# Mutating a nanobody against a Nocardia hydrogenase chaperone

The binder covers a patch of strands and adjoining loops on a HypC/HybG/HupF family hydrogenase formation chaperone from an unclassified Nocardia. This surface mixes charged side chains with nonpolar ones.

Target sequence: MCLGIPGRVLDILDGYHDQIALIDVSGEQRKVNIGLLGDDPARPGDWVIIHMGFVVEKTDEAGAAAVLDGLRLLQRGDQL

Starting nanobody (VHH): EVQLVESGGGLVQAGGSLRLSCVASGINANLDYAAWYRQPPGNERDWVATIDGSTTFYADSVKGRFTVSRDNAKNTLYLQMNSLEPEDTATYYCWDRTNKIWGQGTLVTVSS

Predicted complex (target, then binder):
């Protein structure tokens, strides 16, 4: 199952009609499209899952940590 | 009609402290959903800190040194800046996300 990449919303950027958020991904700030969330938009402080340059769902800190742990296991497996 | 006015900038020695204020005025003015940004000379505007209701978060470069607070009775957002470094030199802007309004900026210069 595809897990996506976890991140945390830092702010909603001006000038993009609220479609672009600044999101922290493992210490790097990235501009990420949040338009798929529709009527349940991401807000600063939200934990999110990113897939193919879009936020696909909101989660919590524990869910984001679980996804990150899953990605690390997959990366170790790829090395073997 | 909503206006933001930053103040408290100035020249300070490295290691020093400053407290910036952002006062919101006008009908429907509030700072429940706001942020601080800064623009270093010759660079783009960078995110510094966000306040969203009771939740606050900070850029890694300022975490532990800067603190955001809000006084709702005065419609004022504060940025307490401690242990200032020359790299903190910038014009600091208050951003009101609800009203989509920027302040005019206040200049902070940190000398070594």
């Amino acid at each position: 199952m595809c897990l996506g990449i976890p991140g945390r919303v830092l702010d909603i950027l001006d000038g993009y009609h609220d479609q672009i958020a600044l999101i922290d991904v493992s210490g790097e700030q990235r501009k990420v499209n949040i338009g798929l969330l529709g009527d349940d938009p991401a807000r600063p402080g939200d934990w999110v899952i990113i897939h193919m340059g879009f936020v696909v769902e909101k989660t919590d800190e524990a869910g984001a940590a679980a996804v990150l742990d899953g990605l690390r296991l997959l990366q170790r497996g790829d090395q073997l | 009609e909503v206006q933001l006015v930053e103040s408290g900038g100035g020249l300070v020695q490295a290691g020093g402290s400053l407290r910036l204020s952002c006062v919101a005025s006008g009908i429907n003015a509030n700072l429940d959903y706001a942020a601080w940004y800064r623009q270093p000379p010759g660079n783009e505007r960078d995110w510094v800190a966000t306040i969203d209701g009771s939740t606050t978060f900070y850029a890694d470069s300022v975490k532990g040194r800067f603190t955001v607070s809000r006084d709702n009775a005065k419609n004022t957002l504060y940025l307490q800046m401690n242990s200032l470094e020359p790299e903190d030199t910038a014009t600091y802007y208050c951003w009101d996300r609800t009203n989509k309004i920027w302040g005019q900026g206040t200049l902070v210069t940190v000398s070594s």

All structures and binding outcomes here are computed, and none has been measured. Residues are numbered sequentially along each chain, without an antibody numbering scheme. Each variant is compared with the parent sequence, meaning the best design so far.

## R97N

The binder's R97, in CDR3, forms a salt bridge with target D11 and rests against I12 and P44. True or false: R97N changes predicted binding very little.

Result: False; predicted binding deteriorates sharply, and no reliable pose emerges. Asparagine lacks arginine's reach and charge, and either loss could matter.

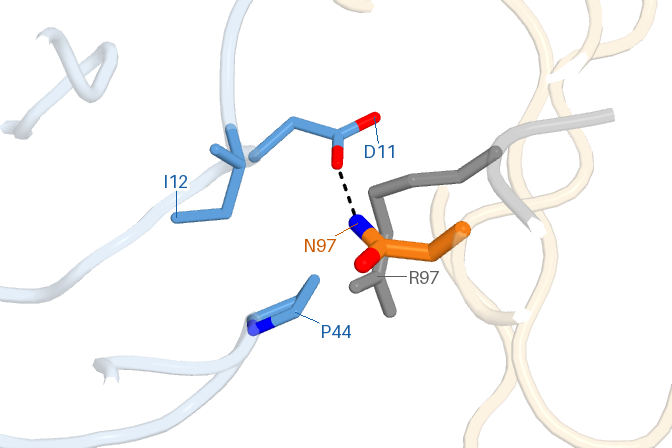
R97N beside target D11, I12 and P44, with the old side chain gray, the new one orange and target residues blue. Here and below, any dashes link polar atoms that lie close in one sampled model; the text counts only contacts that most of the models share.

## T50F

In CDR2, binder T50 hydrogen bonds to the backbone of target L10 and lies against P44. Is the nanobody predicted to bind better with T50F?

Result: No, far worse, and the complex cannot be modelled with confidence. Phenylalanine removes the hydroxyl and probably crowds a close contact.

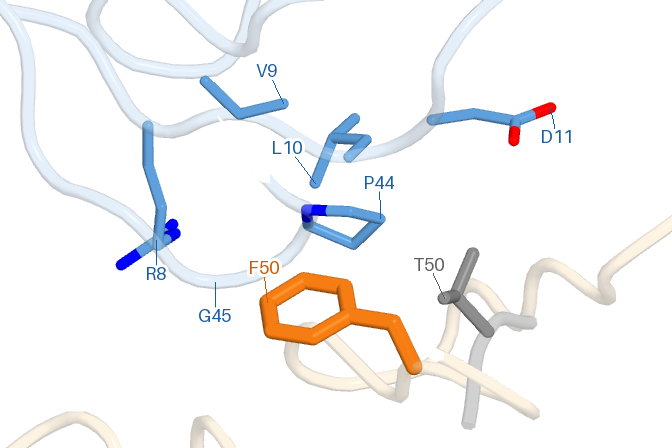
T50F with target R8 through D11, P44 and G45.

## R97Y

Tyrosine puts a ring where binder R97 meets target D11, I12 and P44. True or false: with R97Y, the nanobody is no longer expected to bind as well as the parent sequence.

Result: True, expected binding is much poorer, and the pose is uncertain. A rigid, neutral ring seems a poor substitute for a flexible, charged chain.

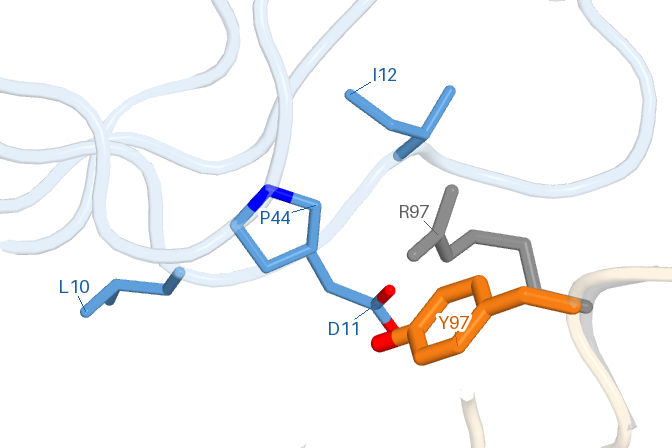
R97Y, laid onto the parent's pose, with target L10, D11, I12 and P44.

## A35S

Binder A35, in CDR1, only grazes target D11. Evaluate A35S: is the prediction a better binder, a worse binder or an equivalent one?

Result: A better binder is predicted, and A35S joins the parent sequence. S35 hydrogen bonds to D11, probably helping by giving the carboxylate a partner with little added bulk. The gain comes even though binder R97 loses its salt bridge to D11.

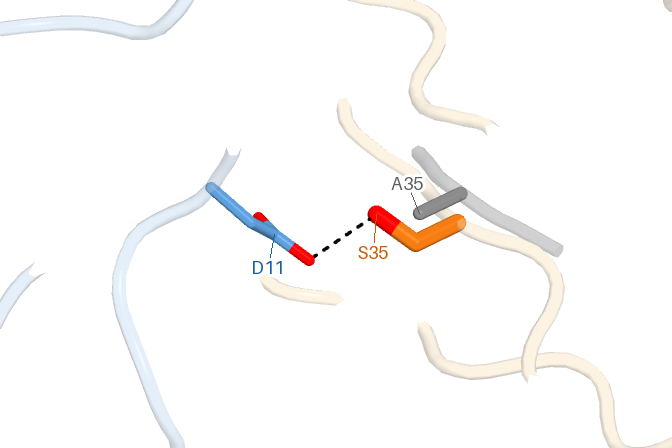
A35S beside target D11.

## R97W

Binder R97 now lies against target I12 and P44, close to the similarly charged R43. True or false: R97W makes little difference to modelled binding.

Result: False; modelled binding falls steeply, with no dependable pose. Removing the possible repulsion is not enough, perhaps because the broad indole cannot fit where arginine does.

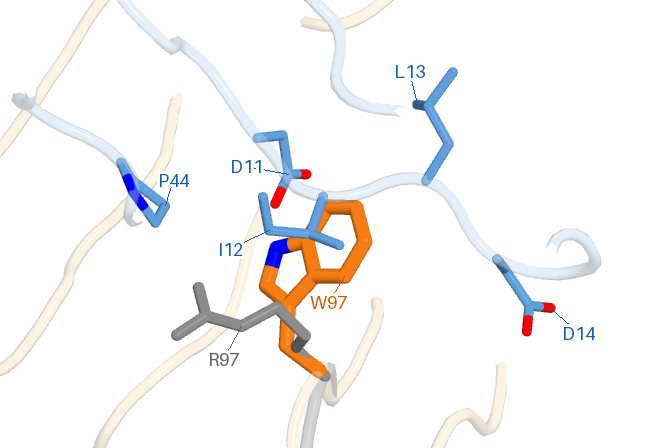
R97W, laid onto the parent's pose, with target D11 through D14 and P44.

## R97L

Leucine offers a smaller nonpolar replacement for binder R97 at target I12 and P44. Does R97L improve predicted binding?

Result: No, it is far worse, and the binder's placement is unclear. Nonpolar character alone apparently cannot replace arginine's length and charged tip.

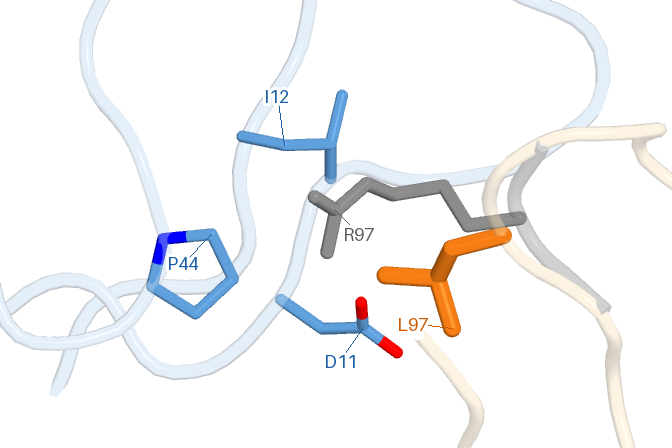
R97L, laid onto the parent's pose, with target D11, I12 and P44.

## S35M

Binder S35 donates a hydrogen bond to target D11. True or false: with S35M, computed binding falls below that of the parent sequence.

Result: True, by a wide margin, and no convincing pose is found. Methionine cannot supply that bond and is probably too long for the space.

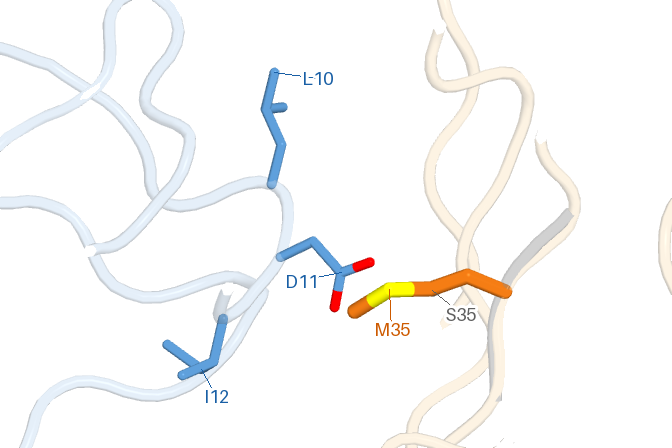
S35M, laid onto the parent's pose, with target L10, D11 and I12.

## W95L

In CDR3, binder W95 spreads across target D11, I12 and D14. Is W95L predicted to give a better, worse or equivalent binder?

Result: A much worse binder is predicted, without a trustworthy pose. Leucine likely covers too little of the stretch that the flat indole spans.

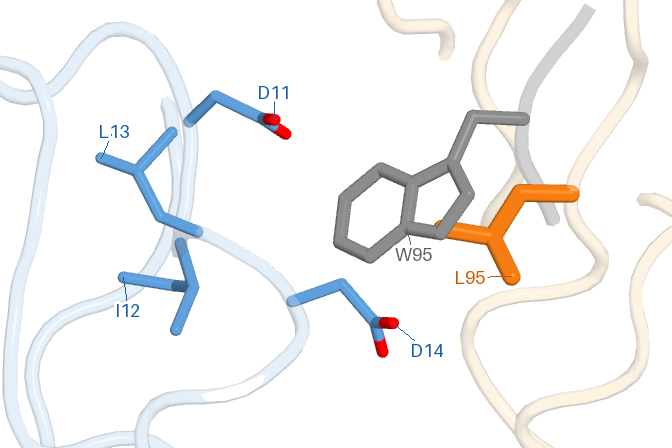
W95L with target D11 through D14.

## S35V

Valine replaces binder S35, a hydrogen-bond partner of target D11, with a branched hydrocarbon. True or false: S35V leaves predicted binding nearly unchanged.

Result: False; predicted binding deteriorates greatly. V35 presses against D11 without bonding to it. Binder Y33 gains hydrogen bonds to target D11 and the I12 backbone and touches P44, while binder R97 leaves P44 and R43. Alanine also lacks a hydroxyl, so extra nonpolar bulk beside the carboxylate is probably part of the cost.

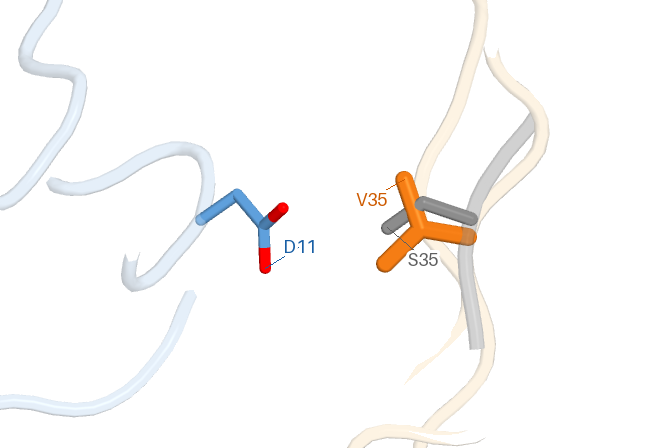
S35V beside target D11.

## F57S

Binder F57, in CDR2, sits against target R8, P44 and G45. Is binding expected to be better with F57S?

Result: No, far worse. S57 touches target L10 and hydrogen bonds to its backbone, but the pose shifts. Binder Y33 picks up target D11, R43 and P44, while binder Y37 and T50 lose their hydrogen bonds to D11 and L10, respectively. The ring's nonpolar packing may help hold the binder in position.

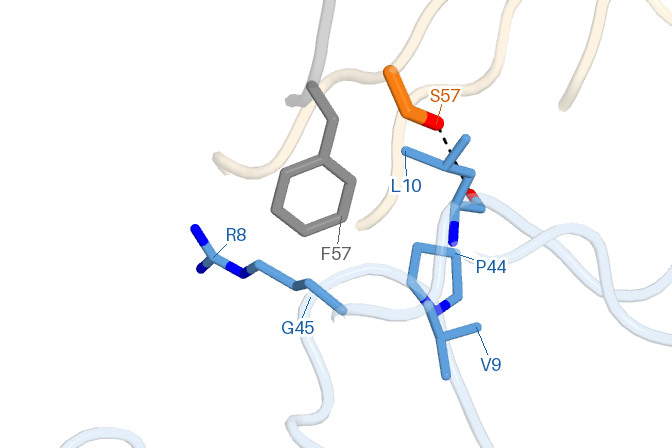
F57S with target R8, V9, L10, P44 and G45.

## R97Q

Glutamine is a fairly long, neutral alternative to binder R97, which contacts target I12 and P44. True or false: with R97Q, the nanobody no longer matches the parent sequence in predicted binding.

Result: True, it falls far short, and the model settles on no clear pose. Arginine's full length or its charge may be needed on this acidic target.

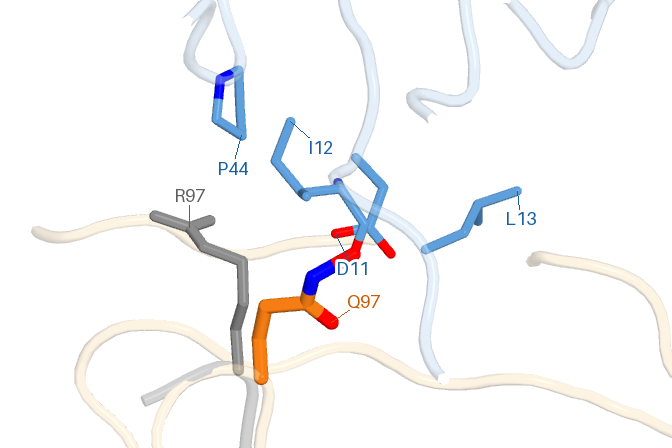
R97Q with target D11, I12, L13 and P44.

## K100Y

Binder K100, in CDR3, makes a salt bridge with target D18. Evaluate the prediction for K100Y: better, worse or equivalent?

Result: A worse binder is predicted. Y100 lies against D18 and hydrogen bonds to it. Binder Y33 also bonds to target D11 and the I12 backbone, while binder R97 draws away from P44 and R43. A neutral hydrogen bond may not repay the lost charge pair, though the other movements cloud that reading.

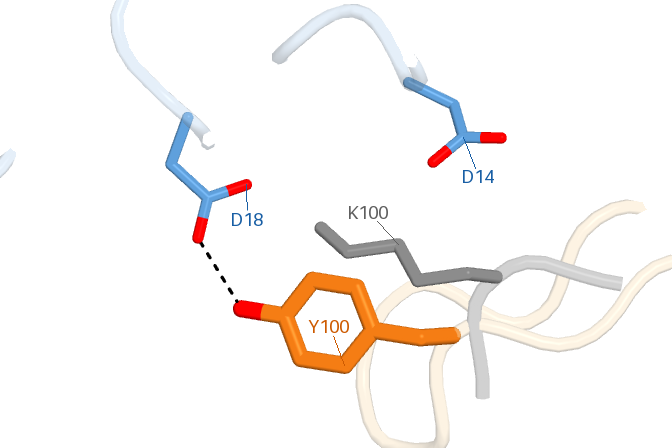
K100Y with target D14 and D18.

## F57L

Leucine replaces the ring of binder F57, which touches target R8, P44 and G45. True or false: F57L has little effect on computed binding.

Result: False; computed binding improves greatly, and F57L is carried forward alongside A35S. L57 keeps those contacts and adds target L10, while binder W47 gains contact with target D11. A branched hydrocarbon seems to fit this patch more closely than a flat ring.

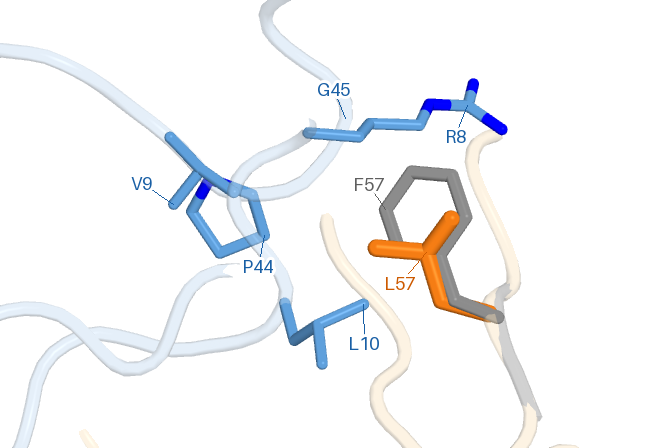
F57L with target R8, V9, L10, P44 and G45.

## T55F

Binder T55, in CDR2, just brushes target P44 and G45. Is the nanobody predicted to bind better with T55F?

Result: No, much worse, and the pose becomes unreliable. Such light contact explains little, but the large ring may crowd the target or disturb CDR2.

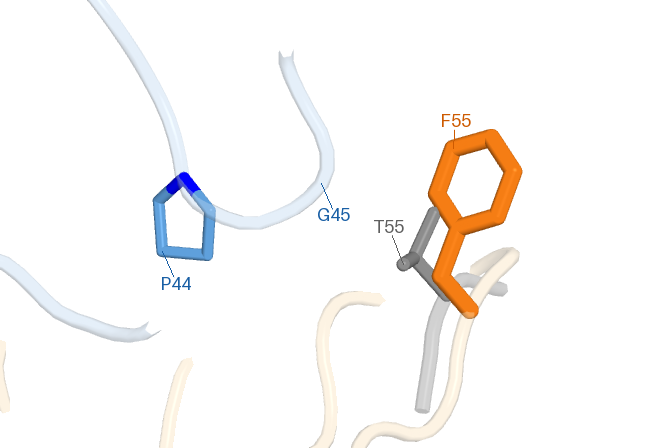
T55F, laid onto the parent's pose, with target P44 and G45.

## T55V

Valine matches the shape of binder T55, at the fringe of target P44 and G45, but has no hydroxyl. True or false: T55V weakens predicted binding relative to the parent sequence.

Result: False; predicted binding is about the same, and the parent keeps T55. V55 makes the same faint contact, suggesting that size matters more than polarity here.

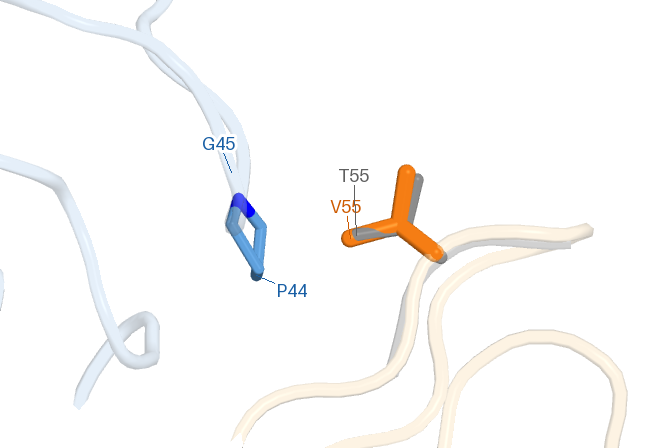
T55V with target P44 and G45.

## L57W

Binder L57 nestles against target R8, L10, P44 and G45. Should L57W be expected to give a better, worse or equivalent binder?

Result: A far worse binder is expected, with no credible pose. Tryptophan probably overfills a site that accepts phenylalanine and prefers leucine.

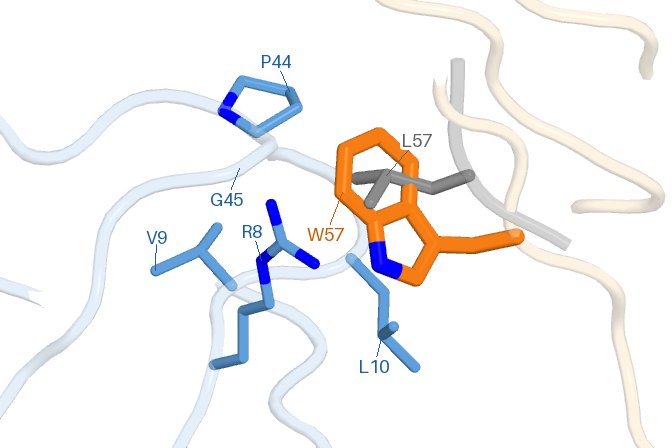
L57W, laid onto the parent's pose, with target R8, V9, L10, P44 and G45.

## L57N

Asparagine is a polar residue close in size to binder L57, which contacts target R8, L10, P44 and G45. True or false: L57N hardly alters modelled binding.

Result: False; modelled binding deteriorates sharply. N57 hydrogen bonds to R8 but gives up leucine's packing. Contact with target D11 is gained by binder T50 and lost by binder W95. As with serine, a hydrogen bond appears not to compensate for lost nonpolar contact.

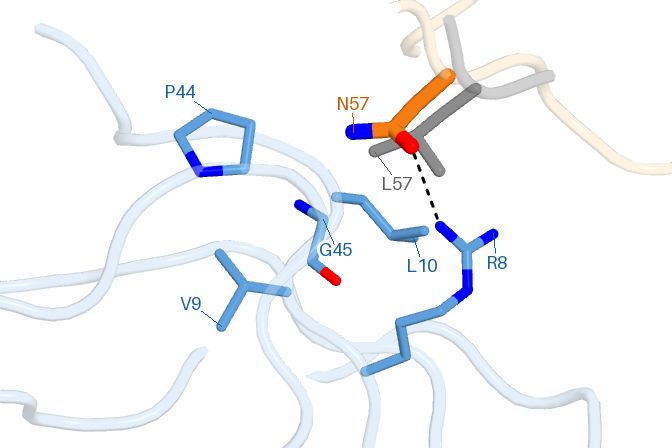
L57N with target R8, V9, L10, P44 and G45.

## R97W alongside S35 and L57

With L57 in the parent sequence, binder R97 still touches target I12 and P44 near R43. Does R97W improve predicted binding in this setting?

Result: No, it is again far worse, and the pose remains unresolved. Leucine at binder position 57 does not appear to ease the need for arginine, which the contacts only partly explain.

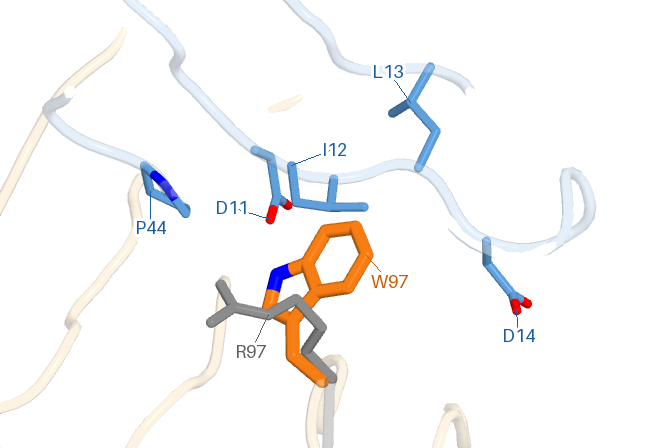
R97W, laid onto the parent's pose, with target D11 through D14 and P44.

## What the target wants from a binder

The best design carries A35S and F57L. It is predicted to bind far better than the starting nanobody, through a confidently modelled interface.

Final sequence: EVQLVESGGGLVQAGGSLRLSCVASGINANLDYASWYRQPPGNERDWVATIDGSTTLYADSVKGRFTVSRDNAKNTLYLQMNSLEPEDTATYYCWDRTNKIWGQGTLVTVSS

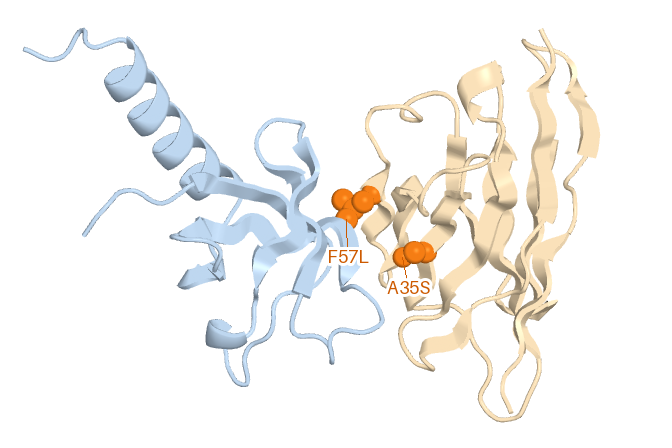
The final complex, with the target pale blue, the binder pale orange and the side chains that differ from the start as orange spheres.

The predictions favor a small hydrogen-bond donor at binder position 35, facing target D11, and a medium-sized nonpolar side chain at binder position 57, against target R8, L10, P44 and G45. Serine and leucine, respectively, do best among those tried.

They also favor keeping binder T50 at the target's L10 backbone, the broad W95 across target D11, I12 and D14, and the positive K100 opposite target D18, although each has faced only one alternative. Binder R97 outperforms every replacement tried, even without its salt bridge.

Other modelled contacts are untested by mutation. Binder Y37 and W102 hydrogen bond to target D11 and D14, respectively, binder W47 covers target L10, D11 and L22, and binder D52 pairs with target R43.

On the binder, the predictions argue against nonpolar bulk at position 35, phenylalanine at 50 or 55, and polar or oversized residues at 57. They also warn against trading good packing or a charge pair for a new hydrogen bond.